The starting design is a nanobody modelled against a DUF3293 domain-containing protein from Propionivibrio, with its framework, CDR2 and CDR3 all touching the target. Nothing here is measured: the structures and binding effects are computed predictions.

Target sequence: MKTNVLDASFRATSYQVETSDGVFRLRIGEMHPEFDNFLRRLELSCWGVITAYNPGRVLREEDNAERQIRLLERIEELGWPHFPACNIADDDLWPVEPGYLLLQVREMAVCHLAAEFDQSACVCGDTGAAPRLVWI

Starting nanobody: QVKLQESGGGLVQPGGSLRLSCASSVPISSINKMGWYRQAPGKQRELVAGIWRGIGPNYADSVKGRFTISRDDAKNTVFLQMNSLTTEDTAVYYCNAGKFEDDELEQYWGQGTQVTVSS

Computed backbone of the complex, before any changes:
Amino acid sequence: MKTNVLDASFRATSYQVETSDGVFRLRIGEMHPEFDNFLRRLELSCWGVITAYNPGRVLREEDNAERQIRLLERIEELGWPHFPACNIADDDLWPVEPGYLLLQVREMAVCHLAAEFDQSACVCGDTGAAPRLVWI
Amino acid sequence: QVKLQESGGGLVQPGGSLRLSCASSVPISSINKMGWYRQAPGKQRELVAGIWRGIGPNYADSVKGRFTISRDDAKNTVFLQMNSLTTEDTAVYYCNAGKFEDDELEQYWGQGTQVTVSS
């Protein structure tokens, strides 16, 4: 469920992606030229960042870890290219949430997978555009 | 249309090694992803190893350090070297190819080759 507090939290977050070309920190609404170059080099047109952590509420670390294992299993079953990612809140007291960068996966497919893991939102983008927040 | 044929499966003792091969009907240089999946009886098919054009290989955690995926473009063949095998590696192994068509990944599958690790 979208709320003003939750929306602000997602926007006050860096989405760090750990690719073969290096580590890029992405922000909703802000172009990242080096990440865009990475996408263009691989001739990719779209991407998403997803996590299985904390679905609408904070869970114990053990429960979150099991959810993340299942998320990776689903990504591998779907055959999607992916890299490690993590959500790093601007608030230093919030724990880092691991996730995945998904490559050449359209917004609807990213959202469908996020919904399987009860997530409220995910981050998506198209090559040449800034990352956007997508509510599920 | 991509046709894939696996070979090299068989019976091996724990701790042993096998090398799987997957021959492609088209040049593998034209394919975006080549990979190996496996399916044990009663379980879901799972990724073992993949190699993406421009990105390089990736491995399931359960096989890292024991298995190596490689490709030989001249032979149109992808290989899976499997070392230090355990009974948990027993499965049908499938070759997989993925090709992007209009921003969607089209996947192709081989018929599978049985690997059995038993004393």
């Amino acid at each position: 469920m979208k709320t003003n507090v939750l929306d602000a939290s997602f926007r006050a977050t860096s989405y760090q992606v750990e690719t073969s070309d290096g580590v890029f920190r992405l922000r909703i609404g802000e172009m990242h030229p080096e990440f865009d170059n990475f996408l263009r080099r691989l001739e990719l047109s779209c991407w998403g960042v997803i996590t299985a952590y904390n679905p609408g509420r904070v869970l114990r670390e053990e429960d979150n870890a099991e959810r993340q294992i299942r998320l990776l299993e689903r990504i591998e079953e779907l055959g999607w290219p992916h890299f490690p990612a993590c959500n790093i809140a601007d608030d230093d007291l919030w724990p880092v949430e691991p996730g995945y960068l998904l490559l050449q996966v359209r917004e609807m497919a990213v959202c469908h997978l996020a919904a399987e893991f009860d997530q409220s939102a995910c981050v998506c983008g198209d090559t040449g555009a800034a990352p956007r927040l997508v509510w599920i | 249309q991509v046709k894939l044929q696996e070979s090299g499966g068989g019976l091996v003792q724990p701790g042993g090694s096998l090398r799987l091969s997957c021959a492609s009907s088209v040049p593998i240089s034209s394919i975006n992803k080549m990979g190996w999946y496996r399916q044990a009886p009663g379980k879901q098919r799972e990724l073992v190893a993949g190699i993406w054009r421009g990105i390089g290989p990736n491995y399931a955690d359960s096989v890292k350090g024991r298995f190596t995926i490689s490709r030989d473009d001249a032979k149109n063949t992808v290989f899976l070297q499997m070392n230090s095998l355990t009974t948990e590696d027993t499965a049908v192994y499938y070759c997989n190819a993925g090709k992007f068509e209009d921003d969607e990944l089209e996947q192709y599958w081989g018929q599978g080759t049985q690997v059995t690790v038993s004393s």

Numbering runs sequentially along each chain, without an antibody scheme. Framework residues Tyr37 and Leu47 meet the target's Glu76, near the end of a helix. In CDR2, Trp52 covers the target loop that follows, Gly79 to Pro81, while CDR3 reaches from there to target Gln104 and Arg106. Each trial mutates the parent, the best nanobody so far.

## Trial 1: Phe100 and Asp103

In CDR3, Phe100 packs against target Gln104, and Asp103 forms a salt bridge with target Arg106. If we change Phe100 to Glu and Asp103 to Tyr, does predicted binding go down?

Yes, it drops sharply, and no reliable pose emerges. Lost ring packing or lost charge pairing could be responsible, but the trial cannot separate them.

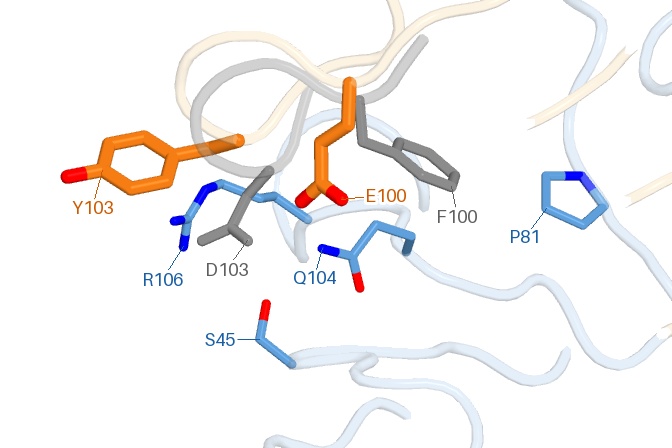
Phe100 to Glu and Asp103 to Tyr on the parent's pose near target Gln104 and Arg106, with old side chains gray, new ones orange and target residues blue. These views use one predicted model apiece and draw its polar contacts as dashes; the text counts only contacts that most of the models share.

## Trial 2: Ile55 and Leu105

Ile55 in CDR2 rests on target Leu42, and Leu105 in CDR3 on target Gly79. Does predicted binding survive Ile55 to Val and Leu105 to Gln intact?

No, it weakens greatly, leaving the pose uncertain. Valine is shorter and glutamine more polar, so either may weaken nonpolar packing.

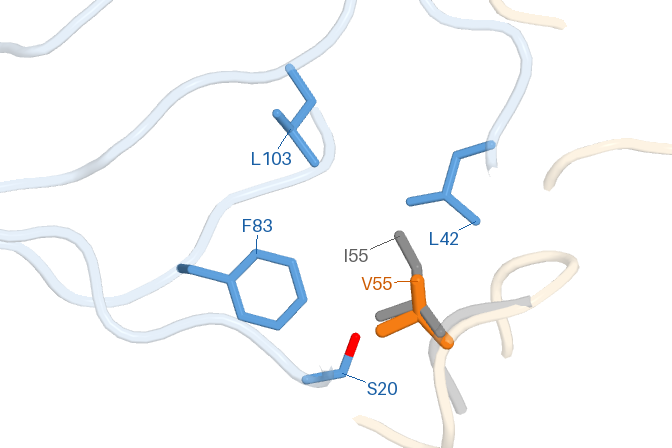
Ile55 to Val on the parent's pose, near target Leu42 and Phe83.

## Trial 3: Asp103

Asp103 both packs against target Arg106 and pairs with its charge. Is Asp103 to Trp favourable or unfavourable for binding?

Strongly unfavourable, the prediction says, with no dependable pose. A rigid, neutral ring probably cannot replace a charged contact here.

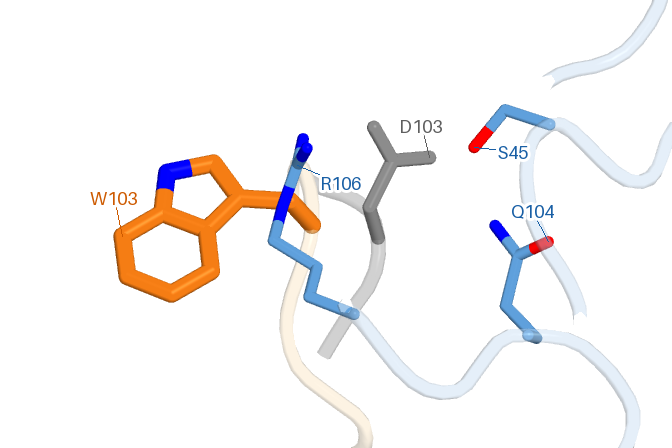
Asp103 to Trp on the parent's pose, near target Ser45 and Arg106.

## Trial 4: Phe100 and Leu105

Phe100 and Leu105 lie against target Gln104 and Gly79, respectively. If we introduce Phe100 to Tyr and Leu105 to Ser, does predicted binding fall?

Yes, it falls, and the placement becomes doubtful. Both mutations put a hydroxyl at a packing contact, and serine also removes bulk; either could be the cause.

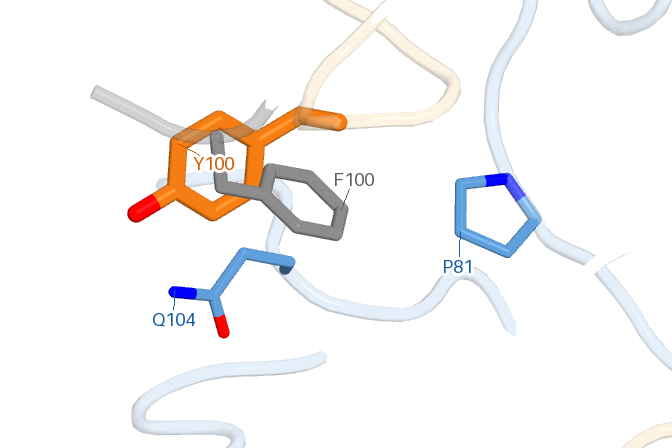
Phe100 to Tyr on the parent's pose, near target Pro81 and Gln104.

## Trial 5: Glu104

Glu104 in CDR3 makes no consistent target contact. Does predicted binding come through Glu104 to Asp intact?

Yes, and it improves, so this variant becomes the parent. Asp104 only grazes target Arg106. The shorter acid may hold its charge better near that arginine, though so faint a contact explains little.

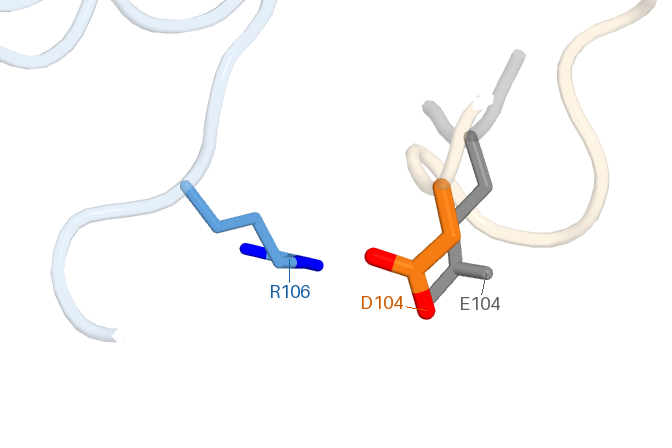
Glu104 to Asp beside target Arg106.

## Trial 6: Asp104

Asp104 sits at the edge of contact with target Arg106. Is Asp104 to Val favourable or unfavourable?

Very unfavourable for predicted binding, and the pose is unresolved. Valine may forfeit an attraction to the arginine, or its branching may distort CDR3.

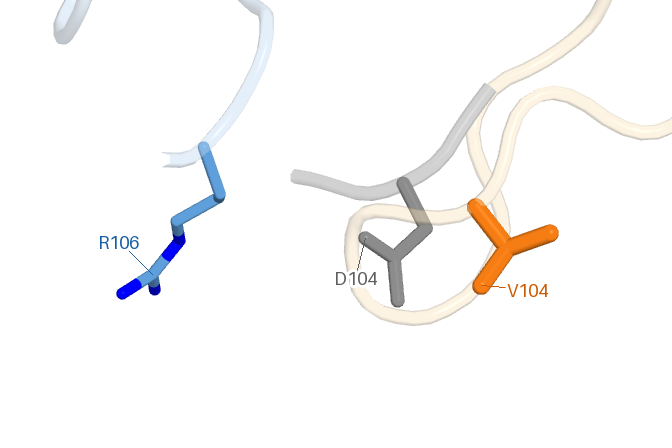
Asp104 to Val beside target Arg106.

## Trial 7: Gln107

Gln107 in CDR3 hydrogen-bonds to the backbone of target Glu77 and Leu78. If we change Gln107 to Arg, does predicted binding go down?

Yes, steeply, with no convincing pose. Helix ends expose backbone carbonyls, and glutamine's amide probably meets them at a distance that suits the longer arginine poorly.

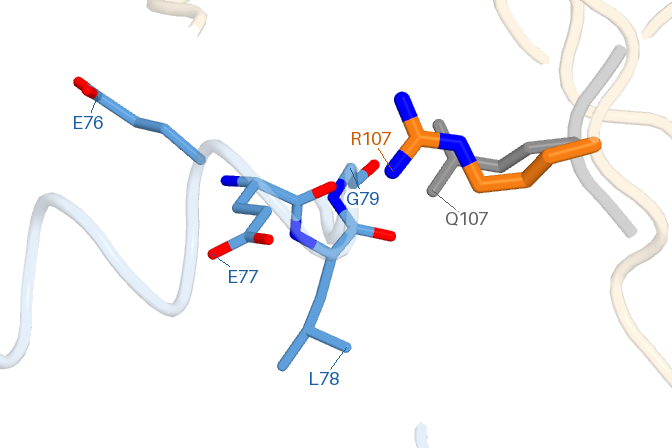
Gln107 to Arg on the parent's pose, near target Glu77 and Leu78.

## Trial 8: Ile55 and Asp103

In this parent, Ile55 touches target Leu42 and Phe83, and Asp103 packs against target Arg106. Does predicted binding survive Ile55 to Leu and Asp103 to Arg?

Yes, and it improves greatly; both mutations carry forward. Leu55 keeps the old partners and adds target Ser20 and Asp21. Arg103 still packs against target Arg106, forms backbone hydrogen bonds with it and target Ser45, and makes a salt bridge to target Asp126.

The pose shifts too. The nanobody's Lys33, Gln44 and Arg45 gain contacts with target Pro81, Glu73 and Glu77, respectively, while its Tyr37 loses a hydrogen bond to target Glu76. The broader fit probably helps, but this trial alone cannot credit either mutation.

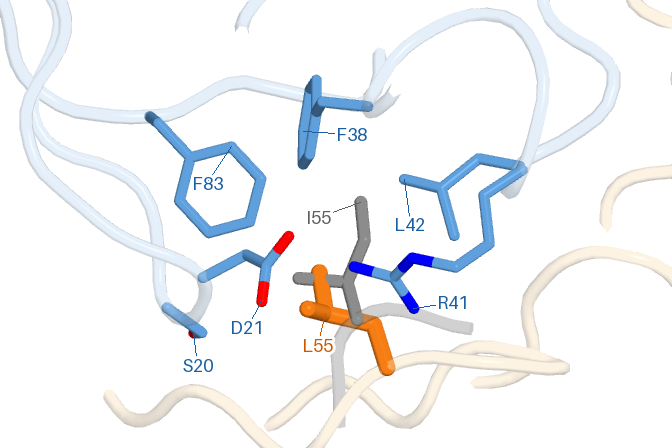
Ile55 to Leu in the new pose, near target Ser20, Asp21, Leu42 and Phe83.

## Trial 9: Gln107

Gln107 now hydrogen-bonds to the backbone of target Leu78 and lies against Gly79. In this setting, is Gln107 to Arg favourable or unfavourable?

Again the prediction is strongly unfavourable, without a trustworthy pose. The shift apparently leaves this site no better suited to arginine.

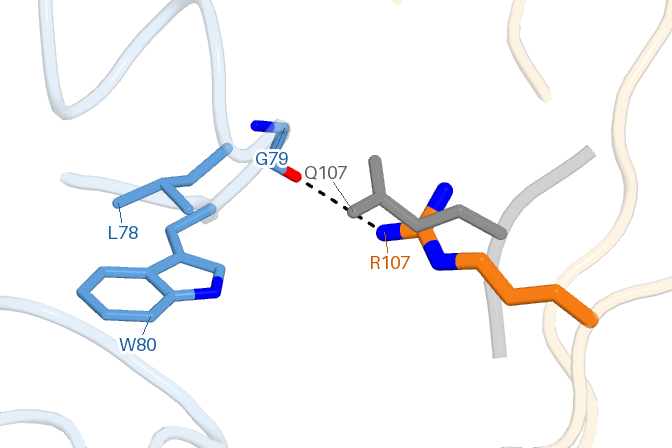
Gln107 to Arg near target Leu78, Gly79 and Trp80.

## Trial 10: Arg103

Arg103 engages target Ser45, Arg106 and Asp126. If we return Arg103 to Asp, keeping Leu55, does predicted binding drop?

Yes, by a wide margin. Asp103 retains only the packing against target Arg106. The pose moves, restoring Tyr37's hydrogen bond but losing the contacts the nanobody gained through Lys33, Gln44 and Arg45. Arginine therefore matters in its own right, probably through its reach and its attraction to target Asp126.

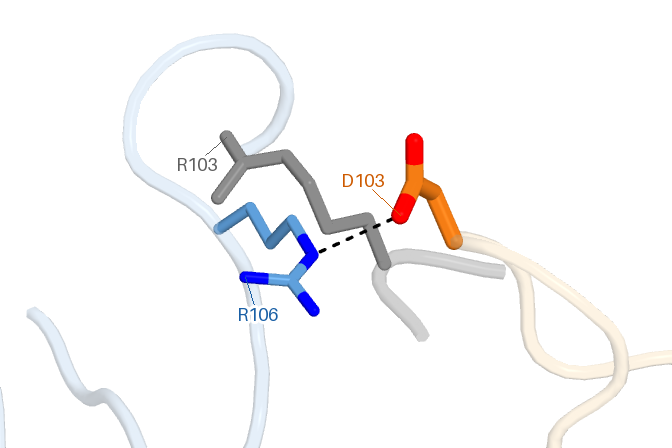
Arg103 to Asp in the new pose, beside target Arg106.

## Trial 11: Leu55

Leu55 spans target Ser20, Asp21, Leu42 and Phe83. Does predicted binding survive Leu55 to Ile, with Arg103 retained?

No, it weakens substantially. Ile55 reaches only Leu42 and Phe83, and the nanobody's Gln44 and Leu47 also lose interactions. Leucine branches farther from the backbone, which seems to fit this patch better. Both mutations from trial 8 thus contribute.

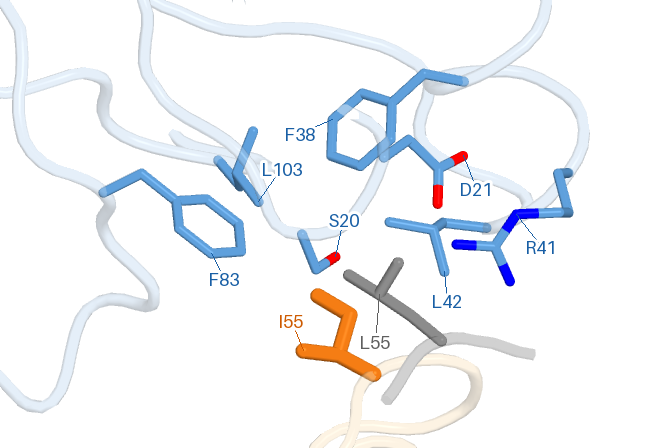
Leu55 to Ile near target Ser20, Asp21, Leu42 and Phe83.

## Trial 12: Asn58

Asn58 in CDR2 rests against target Phe83. Is Asn58 to Lys favourable or unfavourable?

Predicted binding suffers badly. Lys58 merely brushes target His82, and the pose shifts, costing the nanobody's Lys33, Gln44 and Arg45 their recently gained contacts. A long, charged side chain may fit poorly beside the target's ring.

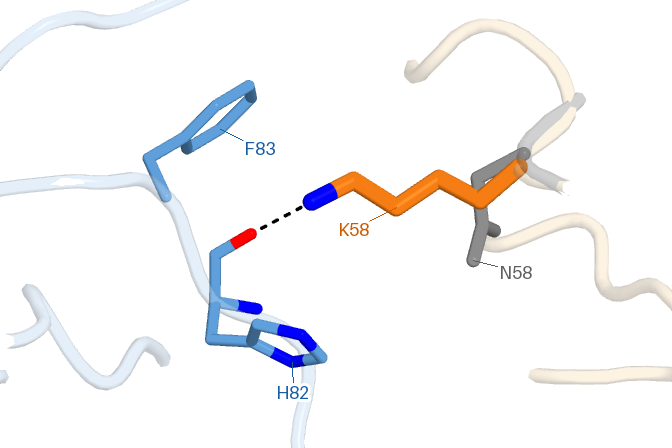
Asn58 to Lys in the new pose, near target His82 and Phe83.

## Trial 13: Trp52

Trp52 packs against target Leu42, Pro81, Phe83 and Leu103. If we change Trp52 to Leu, does predicted binding go down?

No, it goes up, giving a new parent. Leu52 touches only Pro81, but the nanobody's Lys33 gains a hydrogen bond to the backbone of target Gly79, and its Glu101 a backbone hydrogen bond to target Ser45. Less bulk may let these neighbours settle better. That apparently outweighs the costs, which include nanobody Glu46 nearing the like-charged target Glu76, Leu55 leaving target Ser20, and Asn58 leaving target Phe83.

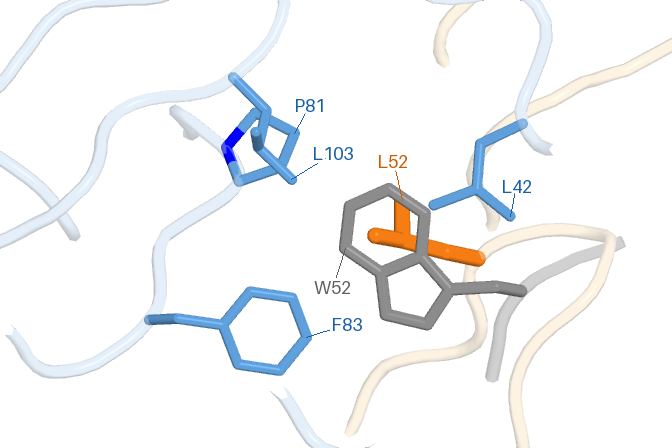
Trp52 to Leu near target Leu42, Pro81, Phe83 and Leu103.

## Trial 14: Asn32

Asn32 in CDR1 hydrogen-bonds to target Glu43. Does predicted binding withstand Asn32 to Asp?

No, it falls heavily. Asp32 loses Glu43 and only skims target Val5. Replacing a hydrogen-bond donor with a negative charge probably turns attraction into repulsion.

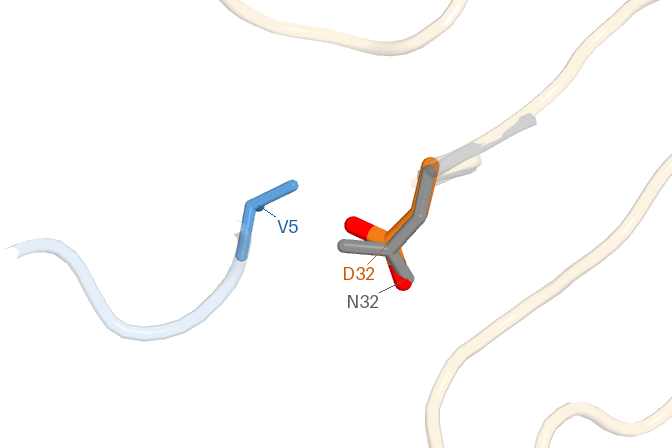
Asn32 to Asp in the new pose, near target Val5.

## Trial 15: Arg53 and Gly54

In CDR2, Arg53 forms a salt bridge with target Glu43, and Gly54 a backbone hydrogen bond with target Arg41. Are Arg53 to Tyr and Gly54 to Val together favourable or unfavourable?

Highly unfavourable in the prediction, which settles on no pose. Tyrosine removes the charge and valine may strain the loop, but their effects cannot be separated.

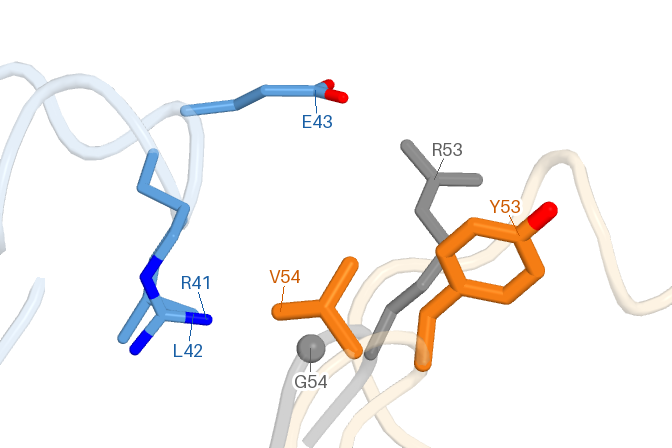
Arg53 to Tyr and Gly54 to Val on the parent's pose, near target Arg41 and Glu43.

## Trial 16: Gln107

Gln107 still bonds to the backbone of target Leu78 and packs against Gly79. If we shorten Gln107 to Asn, does predicted binding go down?

Yes, markedly, and the pose is uncertain. The same amide probably falls short on a shorter chain. Together with the arginine results, this suggests that length matters.

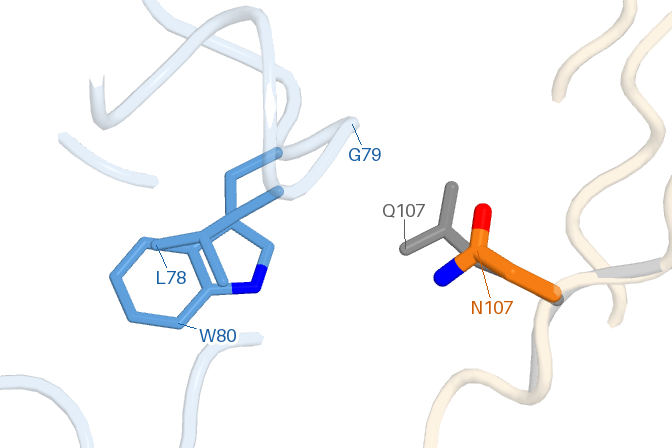
Gln107 to Asn on the parent's pose, near target Leu78 and Gly79.

## The resulting design

The best design comes from trial 13 and carries Trp52 to Leu, Ile55 to Leu, Asp103 to Arg and Glu104 to Asp. Its interface is modelled confidently, and its predicted binding is far better than the starting design's.

Final nanobody: QVKLQESGGGLVQPGGSLRLSCASSVPISSINKMGWYRQAPGKQRELVAGILRGLGPNYADSVKGRFTISRDDAKNTVFLQMNSLTTEDTAVYYCNAGKFEDRDLEQYWGQGTQVTVSS

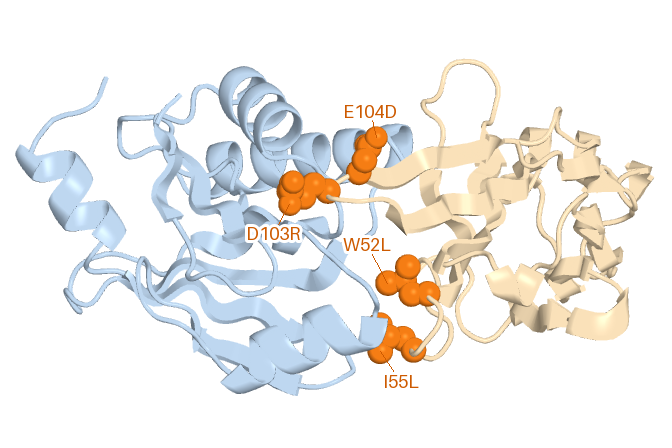
The whole final complex, with the target pale blue, the nanobody pale orange and side chains that differ from the start as orange spheres.

The predictions favour leucine at nanobody position 55, against target Asp21, Leu42 and Phe83, and leucine rather than tryptophan at 52, over target Pro81. Target Glu43 suits a hydrogen-bond donor and a positive charge, supplied by Asn32 and Arg53. At the target's helix end, the nanobody's Arg45, Leu47 and especially Gln107 provide hydrogen bonds to its backbone.

In CDR3, the predictions favour Arg103 and Asp104. In the final model, Arg103 lies against target Ser45 and Cys46 without its earlier salt bridge, while Asp104 pairs with target Arg106. Phe100, Gly54 and Leu105 look worth keeping, though none was changed alone.

The predictions argue against an acid at nanobody position 32, isoleucine at 55, lysine at 58, aspartate or an aromatic ring at 103, valine at 104, and arginine or asparagine at 107. Overall, they favour side chains whose length, branching and charge let the surrounding contacts form together.